Substitutions in an antibody Fv directed at a Thiothrix TubC docking domain protein

The target was a TubC N-terminal docking domain-containing protein from Thiothrix: MTLSDCLQSMQGFGVTLQRNGDGLAIQSNAFKPTDQQKAILKAHKPLLLAILPDRAGQPIGALLDALEVYQERAAILAESNLDPLTIERIALDQAQRVLLPNGKAQPC

The starting binder was an antibody Fv: VH: EVQLQQSGPELVKPGASVKMSCKASGYTFRVDYMHWNKQSHGKSLEWIGYIFPDYGFAGYNHKFKGKATLTVDKSSSTAYMDVRTLTSEDSAVYYCGRYNIFYPHYWGQGTTLTVSS VL: DVLMTQTPLSLPVSLGDQASISCRSSQTLLTINGKNRLEWYLQKPGQSPKLLIYKASNRDSGVPDRFSGSGSGTDFTLKISRVEAEDLGVYYCFQDKGHRGTFGGGTKLEIK

The site centred on a helical surface where acidic Asp65, Glu68 and Glu72 ran alongside Val69, Arg73 and Ile76, with Glu79 in the following loop. Ser4 and Gln8 lay near the light chain, and Ile90, Gln94 and Arg97 near the heavy chain. Binder residues carry the prefix H: or L:, target residues carry none, and numbering is sequential along each chain. All structures and binding effects described here were computed, and none is an experimental result.

(1) Aspartate in place of H:Thr28, proline in place of H:Phe52 and methionine in place of L:Arg100 rendered the binder less potent in predicted binding. In CDR-H2, the phenylalanine had rested against Arg73, Ile76, Leu77 and Gln94, and proline kept none of these contacts. In CDR-L3, neutral methionine could not maintain the salt bridge to Glu79. Either loss could explain the result, and the starting design remained the parent sequence.

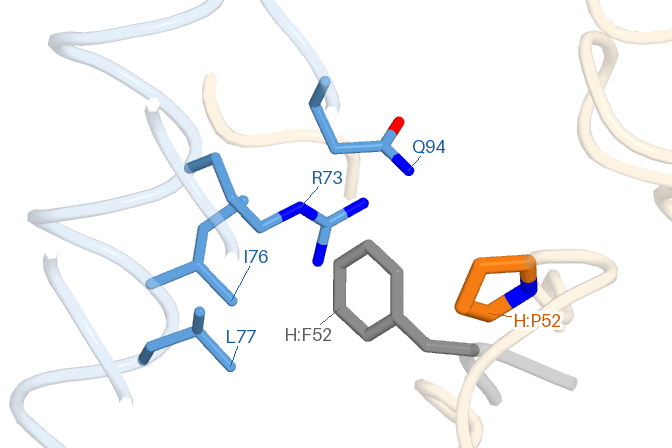
Proline (orange) in place of H:Phe52 (gray), with target Arg73, Ile76, Leu77 and Gln94 in blue. Throughout, dashed lines are the polar contacts of just the one model drawn; some don't hold up in repeat predictions, and the text doesn't count them.

(2) Leucine in place of H:Phe29 and alanine in place of L:Arg100 yielded a binder predicted to be looser, and were dropped. The leucine only grazed Gln106, while alanine gave up the Glu79 salt bridge. That loss, shared with the first step, suggested that the charge pair mattered.

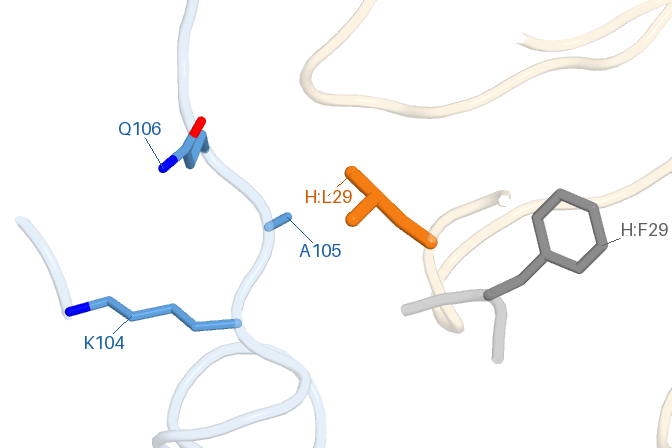
Leucine in place of H:Phe29, near Lys104, Ala105 and Gln106.

(3) Phenylalanine in place of L:Ile32, arginine in place of L:Asn33 and proline in place of L:His99 seemed to help modelled binding. The phenylalanine kept its predecessor's contacts with Ser4, Gln8, Leu67 and Glu68, and proline still lay against Ile76. Where asparagine had hydrogen-bonded to Asp65, arginine formed salt bridges with Asp65 and Glu68, plausibly a better match for this acidic patch. All three entered the parent sequence.

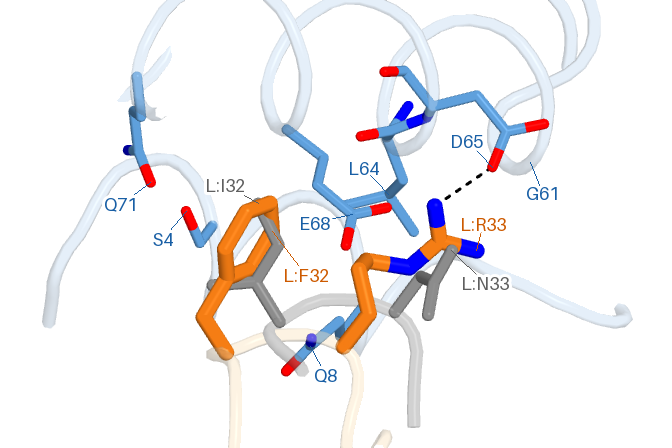
Phenylalanine in place of L:Ile32 and arginine in place of L:Asn33, with Ser4, Asp65 and Glu68.

(4) Isoleucine in place of H:Val31, isoleucine in place of L:Phe32 and histidine in place of L:Pro99 lowered predicted binding potency. H:Ile31 reached Gln94, Arg97 and Val98, and the histidine hydrogen-bonded to Glu79, but L:Ile32 lost the ring's packing against Ser4 and Leu67. The new contacts apparently did not compensate, and none of the substitutions was kept.

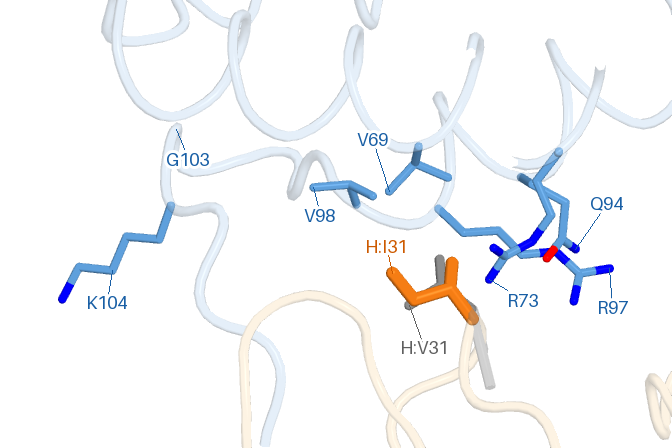
Isoleucine in place of H:Val31, with Arg73, Gln94, Arg97 and Val98.

(5) Glycine in place of H:Asp32, methionine in place of L:Thr31 and arginine in place of L:Gly98 gave a much looser binder in the prediction, and were discarded. These positions touched the target lightly at most, before or after, so their own contacts did not explain the decline. Neighbouring H:Val31 lost its backbone hydrogen bond to Arg73, perhaps because glycine made CDR-H1 more flexible.

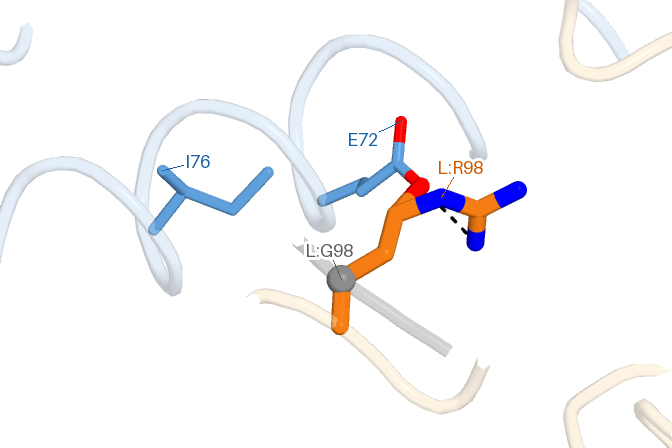
Arginine in place of L:Gly98, near Glu72 and Ile76.

(6) Tyrosine in place of H:Phe52, glutamine in place of H:Tyr99 and proline in place of L:Phe32 appeared to hurt computed binding. Proline, which has neither an aromatic ring nor a backbone NH, lost the packing against Ser4, Leu67 and Glu68 and the hydrogen bond to Gln8. The glutamine no longer bonded to Glu72, and H:Tyr52 exchanged Arg73 and Ile76 for Ile90 and Gln94 as the Fv shifted. The parent sequence stood.

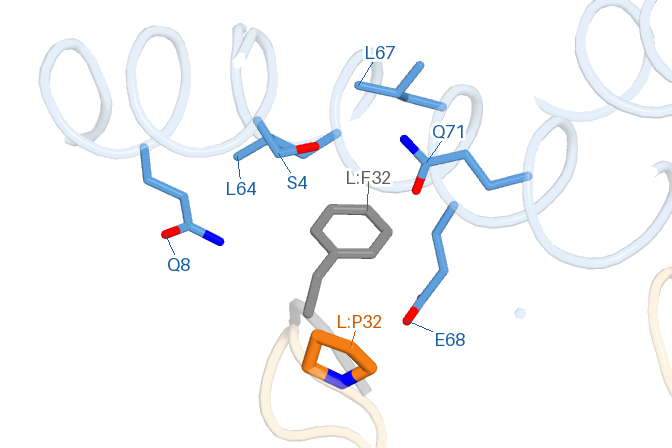
Proline in place of L:Phe32, with Ser4, Gln8, Leu67 and Glu68.

(7) Arginine in place of H:Gly26, phenylalanine in place of H:Tyr27 and aspartate in place of H:Tyr50 left the binder far less potent as modelled, and were rejected. The first two positions had merely brushed Gln106, whereas H:Tyr50 had covered Ile76. These contacts disappeared and the Fv moved, possibly because a short carboxylate was a poor partner for hydrophobic Ile76.

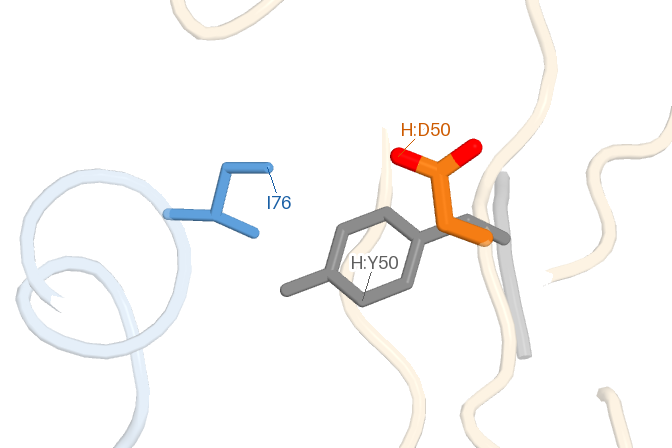
Aspartate in place of H:Tyr50, with Ile76.

(8) Threonine in place of both H:Tyr27 and H:Arg30, with asparagine in place of H:Phe52, yielded far looser predicted binding. The arginine had made backbone hydrogen bonds to Gln94 and Arg97, but its replacement scarcely reached Arg97. Small, polar asparagine lost the ring's packing against Arg73 and Ile76. Weakening two heavy-chain loops together was a likely cause, and the parent sequence was retained.

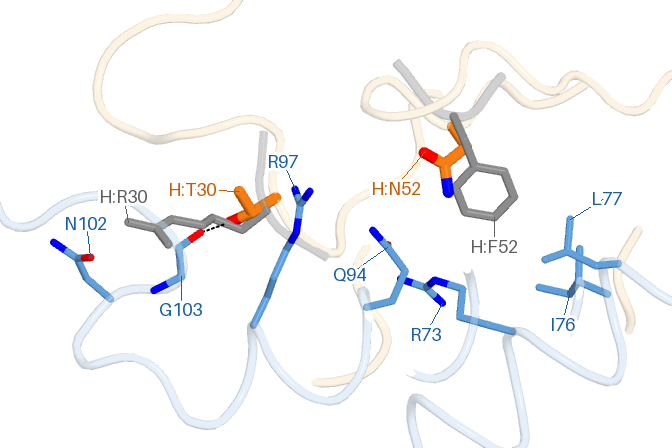
Threonine in place of H:Arg30 and asparagine in place of H:Phe52, with Arg73, Ile76, Gln94 and Arg97.

(9) Leucine in place of H:Phe102 and lysine in place of L:Arg33 seemed to benefit predicted binding. In CDR-H3, leucine stayed against Asp65, Val69 and Val98 and traded Lys104 for Glu68. Lysine kept the salt bridge to Asp65, though not to Glu68, and gained backbone hydrogen bonds to Gln8 and Glu68. L:Thr31 also bonded to Glu68, suggesting a closer fit around this helix. Both substitutions were carried forward.

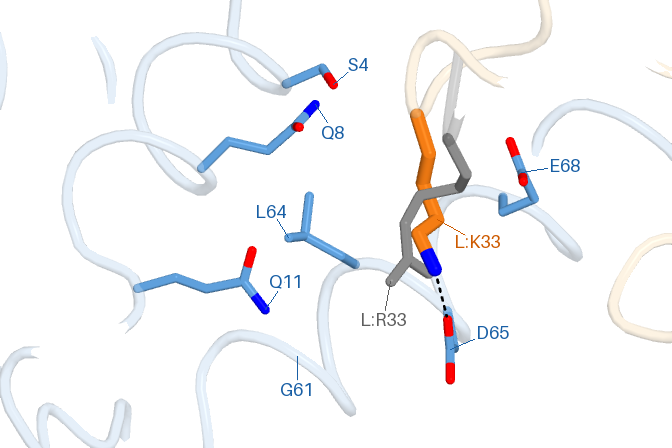
Lysine in place of L:Arg33, with Gln8, Leu64, Asp65 and Glu68.

(10) Tyrosine in place of H:Phe52 and methionine in place of H:Leu102 sharply reduced expected binding potency, and neither was kept. Tyrosine hydrogen-bonded to Arg73 but lost Ile90. Methionine retained only Asp65, giving up Glu68, Val69 and Val98, so its flexible, unbranched chain may have fitted this surface less well than leucine.

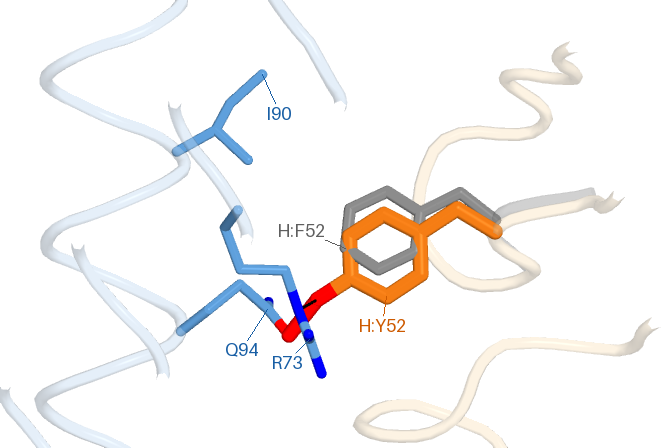
Tyrosine in place of H:Phe52, with Arg73, Ile90 and Gln94.

(11) Lysine in place of H:Tyr33, tyrosine in place of H:Phe52 and proline in place of H:Ile101 produced a binder predicted to be far looser, and were set aside. The variant could not be placed reliably on the target, leaving its contacts unknown. H:Tyr33 had hydrogen-bonded to Glu72 and Arg73, and H:Ile101 had lain against Glu68, Val69 and Glu72. Lysine might have repelled Arg73, and proline might have distorted CDR-H3.

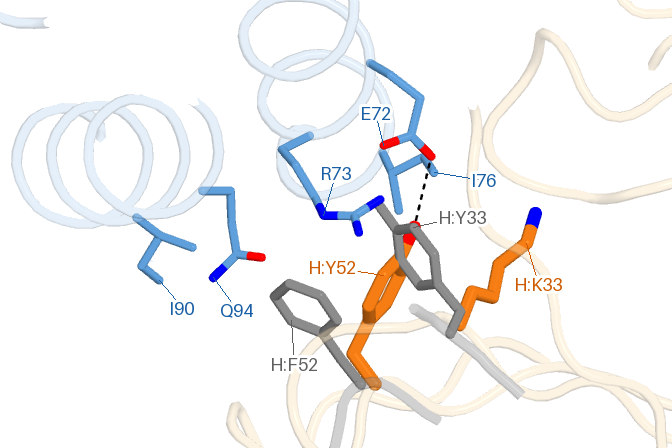
Tyrosine in place of H:Phe52 and lysine in place of H:Tyr33, with Glu72, Arg73, Ile90 and Gln94.

(12) Lysine in place of L:Thr31, valine in place of L:Phe32 and tryptophan in place of L:Lys33 seemed to harm modelled binding greatly. Tryptophan took over much of the surface that phenylalanine had covered, including Leu3, Ser4 and Leu67. However, the Asp65 salt bridge and the threonine's hydrogen bond to Glu68 were lost, and the Fv shifted. Bulk apparently could not replace these polar contacts, and the parent sequence was unchanged.

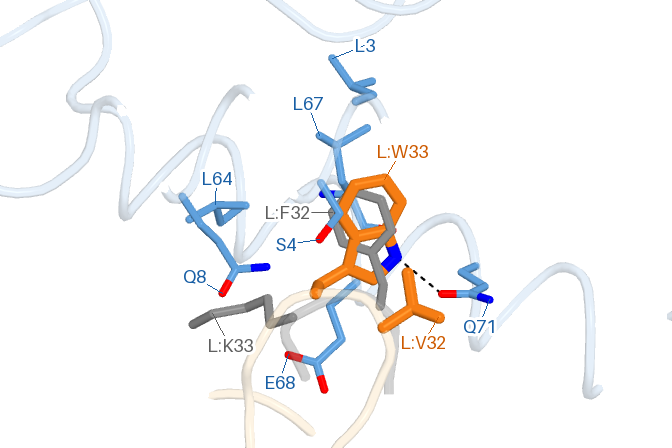
Tryptophan in place of L:Lys33 and valine in place of L:Phe32, with Leu3, Ser4, Leu67 and Glu68.

(13) Aspartate in place of H:Tyr33, lysine in place of L:Leu30 and asparagine in place of L:Lys35 rendered the binder more potent in predicted binding. Aspartate replaced the tyrosine's hydrogen bonds with a salt bridge to Arg73, and H:Ile101 gained packing against Arg73 and Ile76. Asparagine added a hydrogen bond to Glu68, while L:Lys30 made no lasting contact. Either new polar interaction could have contributed, and all three substitutions joined the parent sequence.

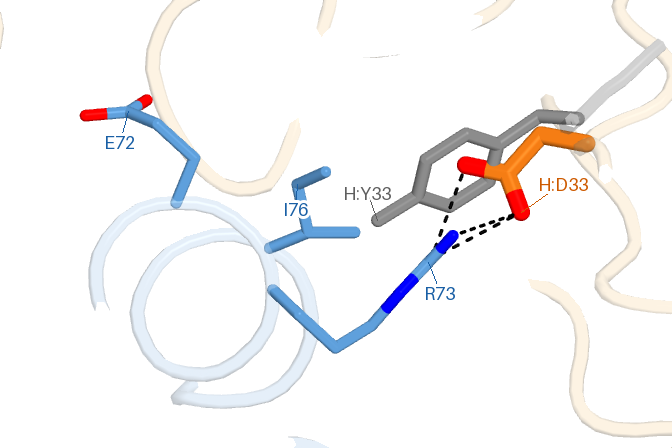
Aspartate in place of H:Tyr33, with Glu72, Arg73 and Ile76.

(14) Leucine in place of both H:Val31 and H:Phe52, with serine in place of L:Asp96, yielded a binder computed to be roughly equivalent to the parent sequence, which was kept. H:Leu31 still lay against Arg97, and the serine stayed clear of the target. H:Leu52 only skimmed Arg73 and Leu77, and the contacts did not explain why losing the ring's packing cost so little here.

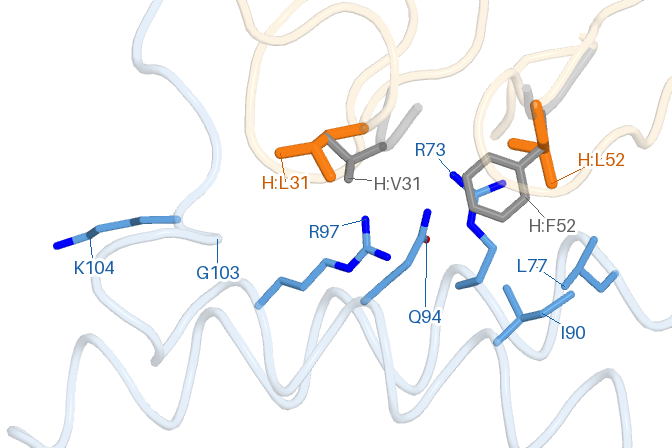
Leucine in place of H:Val31 and H:Phe52, with Arg73, Leu77, Gln94 and Arg97.

(15) Histidine in place of L:Lys33 and isoleucine in place of L:Arg100 appeared to impair predicted binding severely, and were dropped. Histidine, usually uncharged, offered Asp65 a hydrogen bond instead of a salt bridge, and isoleucine lost Glu79 altogether. The Fv changed position, plausibly because charge pairs at both ends of the acidic stretch had gone.

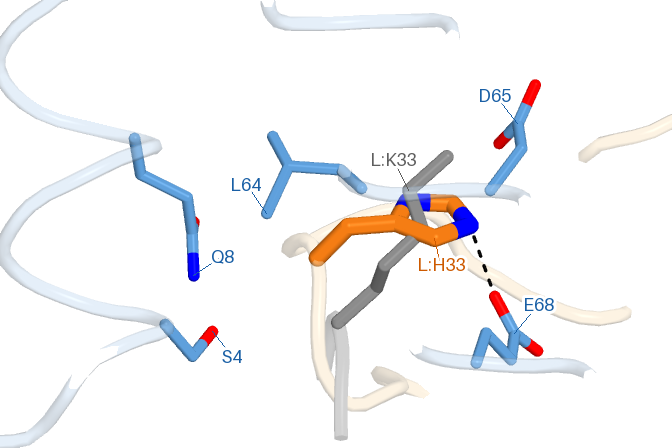
Histidine in place of L:Lys33, with Leu64, Asp65 and Glu68.

(16) Lysine in place of H:Tyr55, isoleucine in place of H:Leu102 and glycine in place of L:Arg100 made the binder far less potent as modelled, and were not adopted. No dependable arrangement of the complex emerged. The substitutions altered the partners of Ile90, the Val69 and Val98 surface, and Glu79 at once, so the cause could not be assigned.

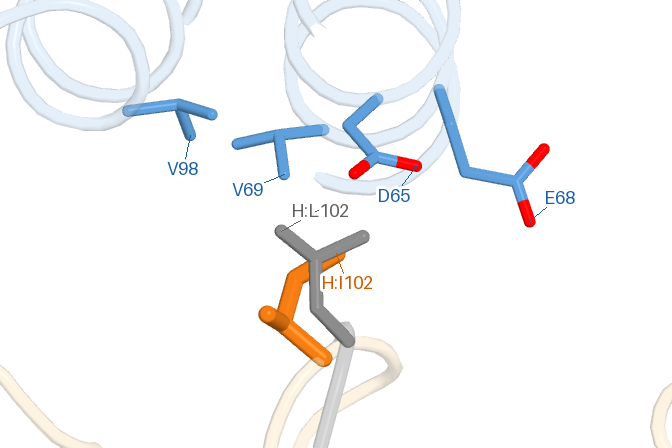
Isoleucine in place of H:Leu102, overlaid on the parent complex, with Asp65, Glu68, Val69 and Val98.

The best design combined steps 3, 9 and 13 and was predicted to bind far better than the starting Fv: VH: EVQLQQSGPELVKPGASVKMSCKASGYTFRVDDMHWNKQSHGKSLEWIGYIFPDYGFAGYNHKFKGKATLTVDKSSSTAYMDVRTLTSEDSAVYYCGRYNILYPHYWGQGTTLTVSS VL: DVLMTQTPLSLPVSLGDQASISCRSSQTLKTFKGNNRLEWYLQKPGQSPKLLIYKASNRDSGVPDRFSGSGSGTDFTLKISRVEAEDLGVYYCFQDKGPRGTFGGGTKLEIK

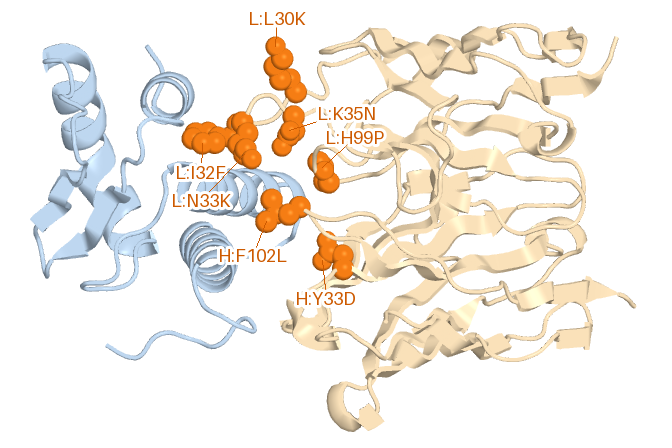
The final complex, with the target pale blue, the binder pale orange and substituted side chains as orange spheres.

Overall, the predictions favoured a light chain that complemented the acidic stretch, with positive L:Lys33, L:Lys97 and L:Arg100 opposite Asp65, Glu72 and Glu79, and polar L:Thr31 and L:Asn35 bonded to Glu68. In the heavy chain the charges were reversed, with H:Asp33 and H:Asp54 meeting Arg73 and Arg97. Packing came from aromatic L:Phe32 near Leu3 and Leu67, aliphatic H:Ile101 and H:Leu102 around Val69, H:Tyr50 on Ile76, and H:Phe52 against Arg73, Ile90 and Gln94, although leucine seemed tolerated at that last position.

Since no substitution was tested alone, these preferences remained inferences. The predictions disfavoured designs that removed the positive charge of L:Lys33 or L:Arg100, shrank L:Phe32, placed lysine at H:33 or aspartate at H:50, put proline, asparagine or tyrosine at H:52, or exchanged H:Leu102 for methionine or isoleucine.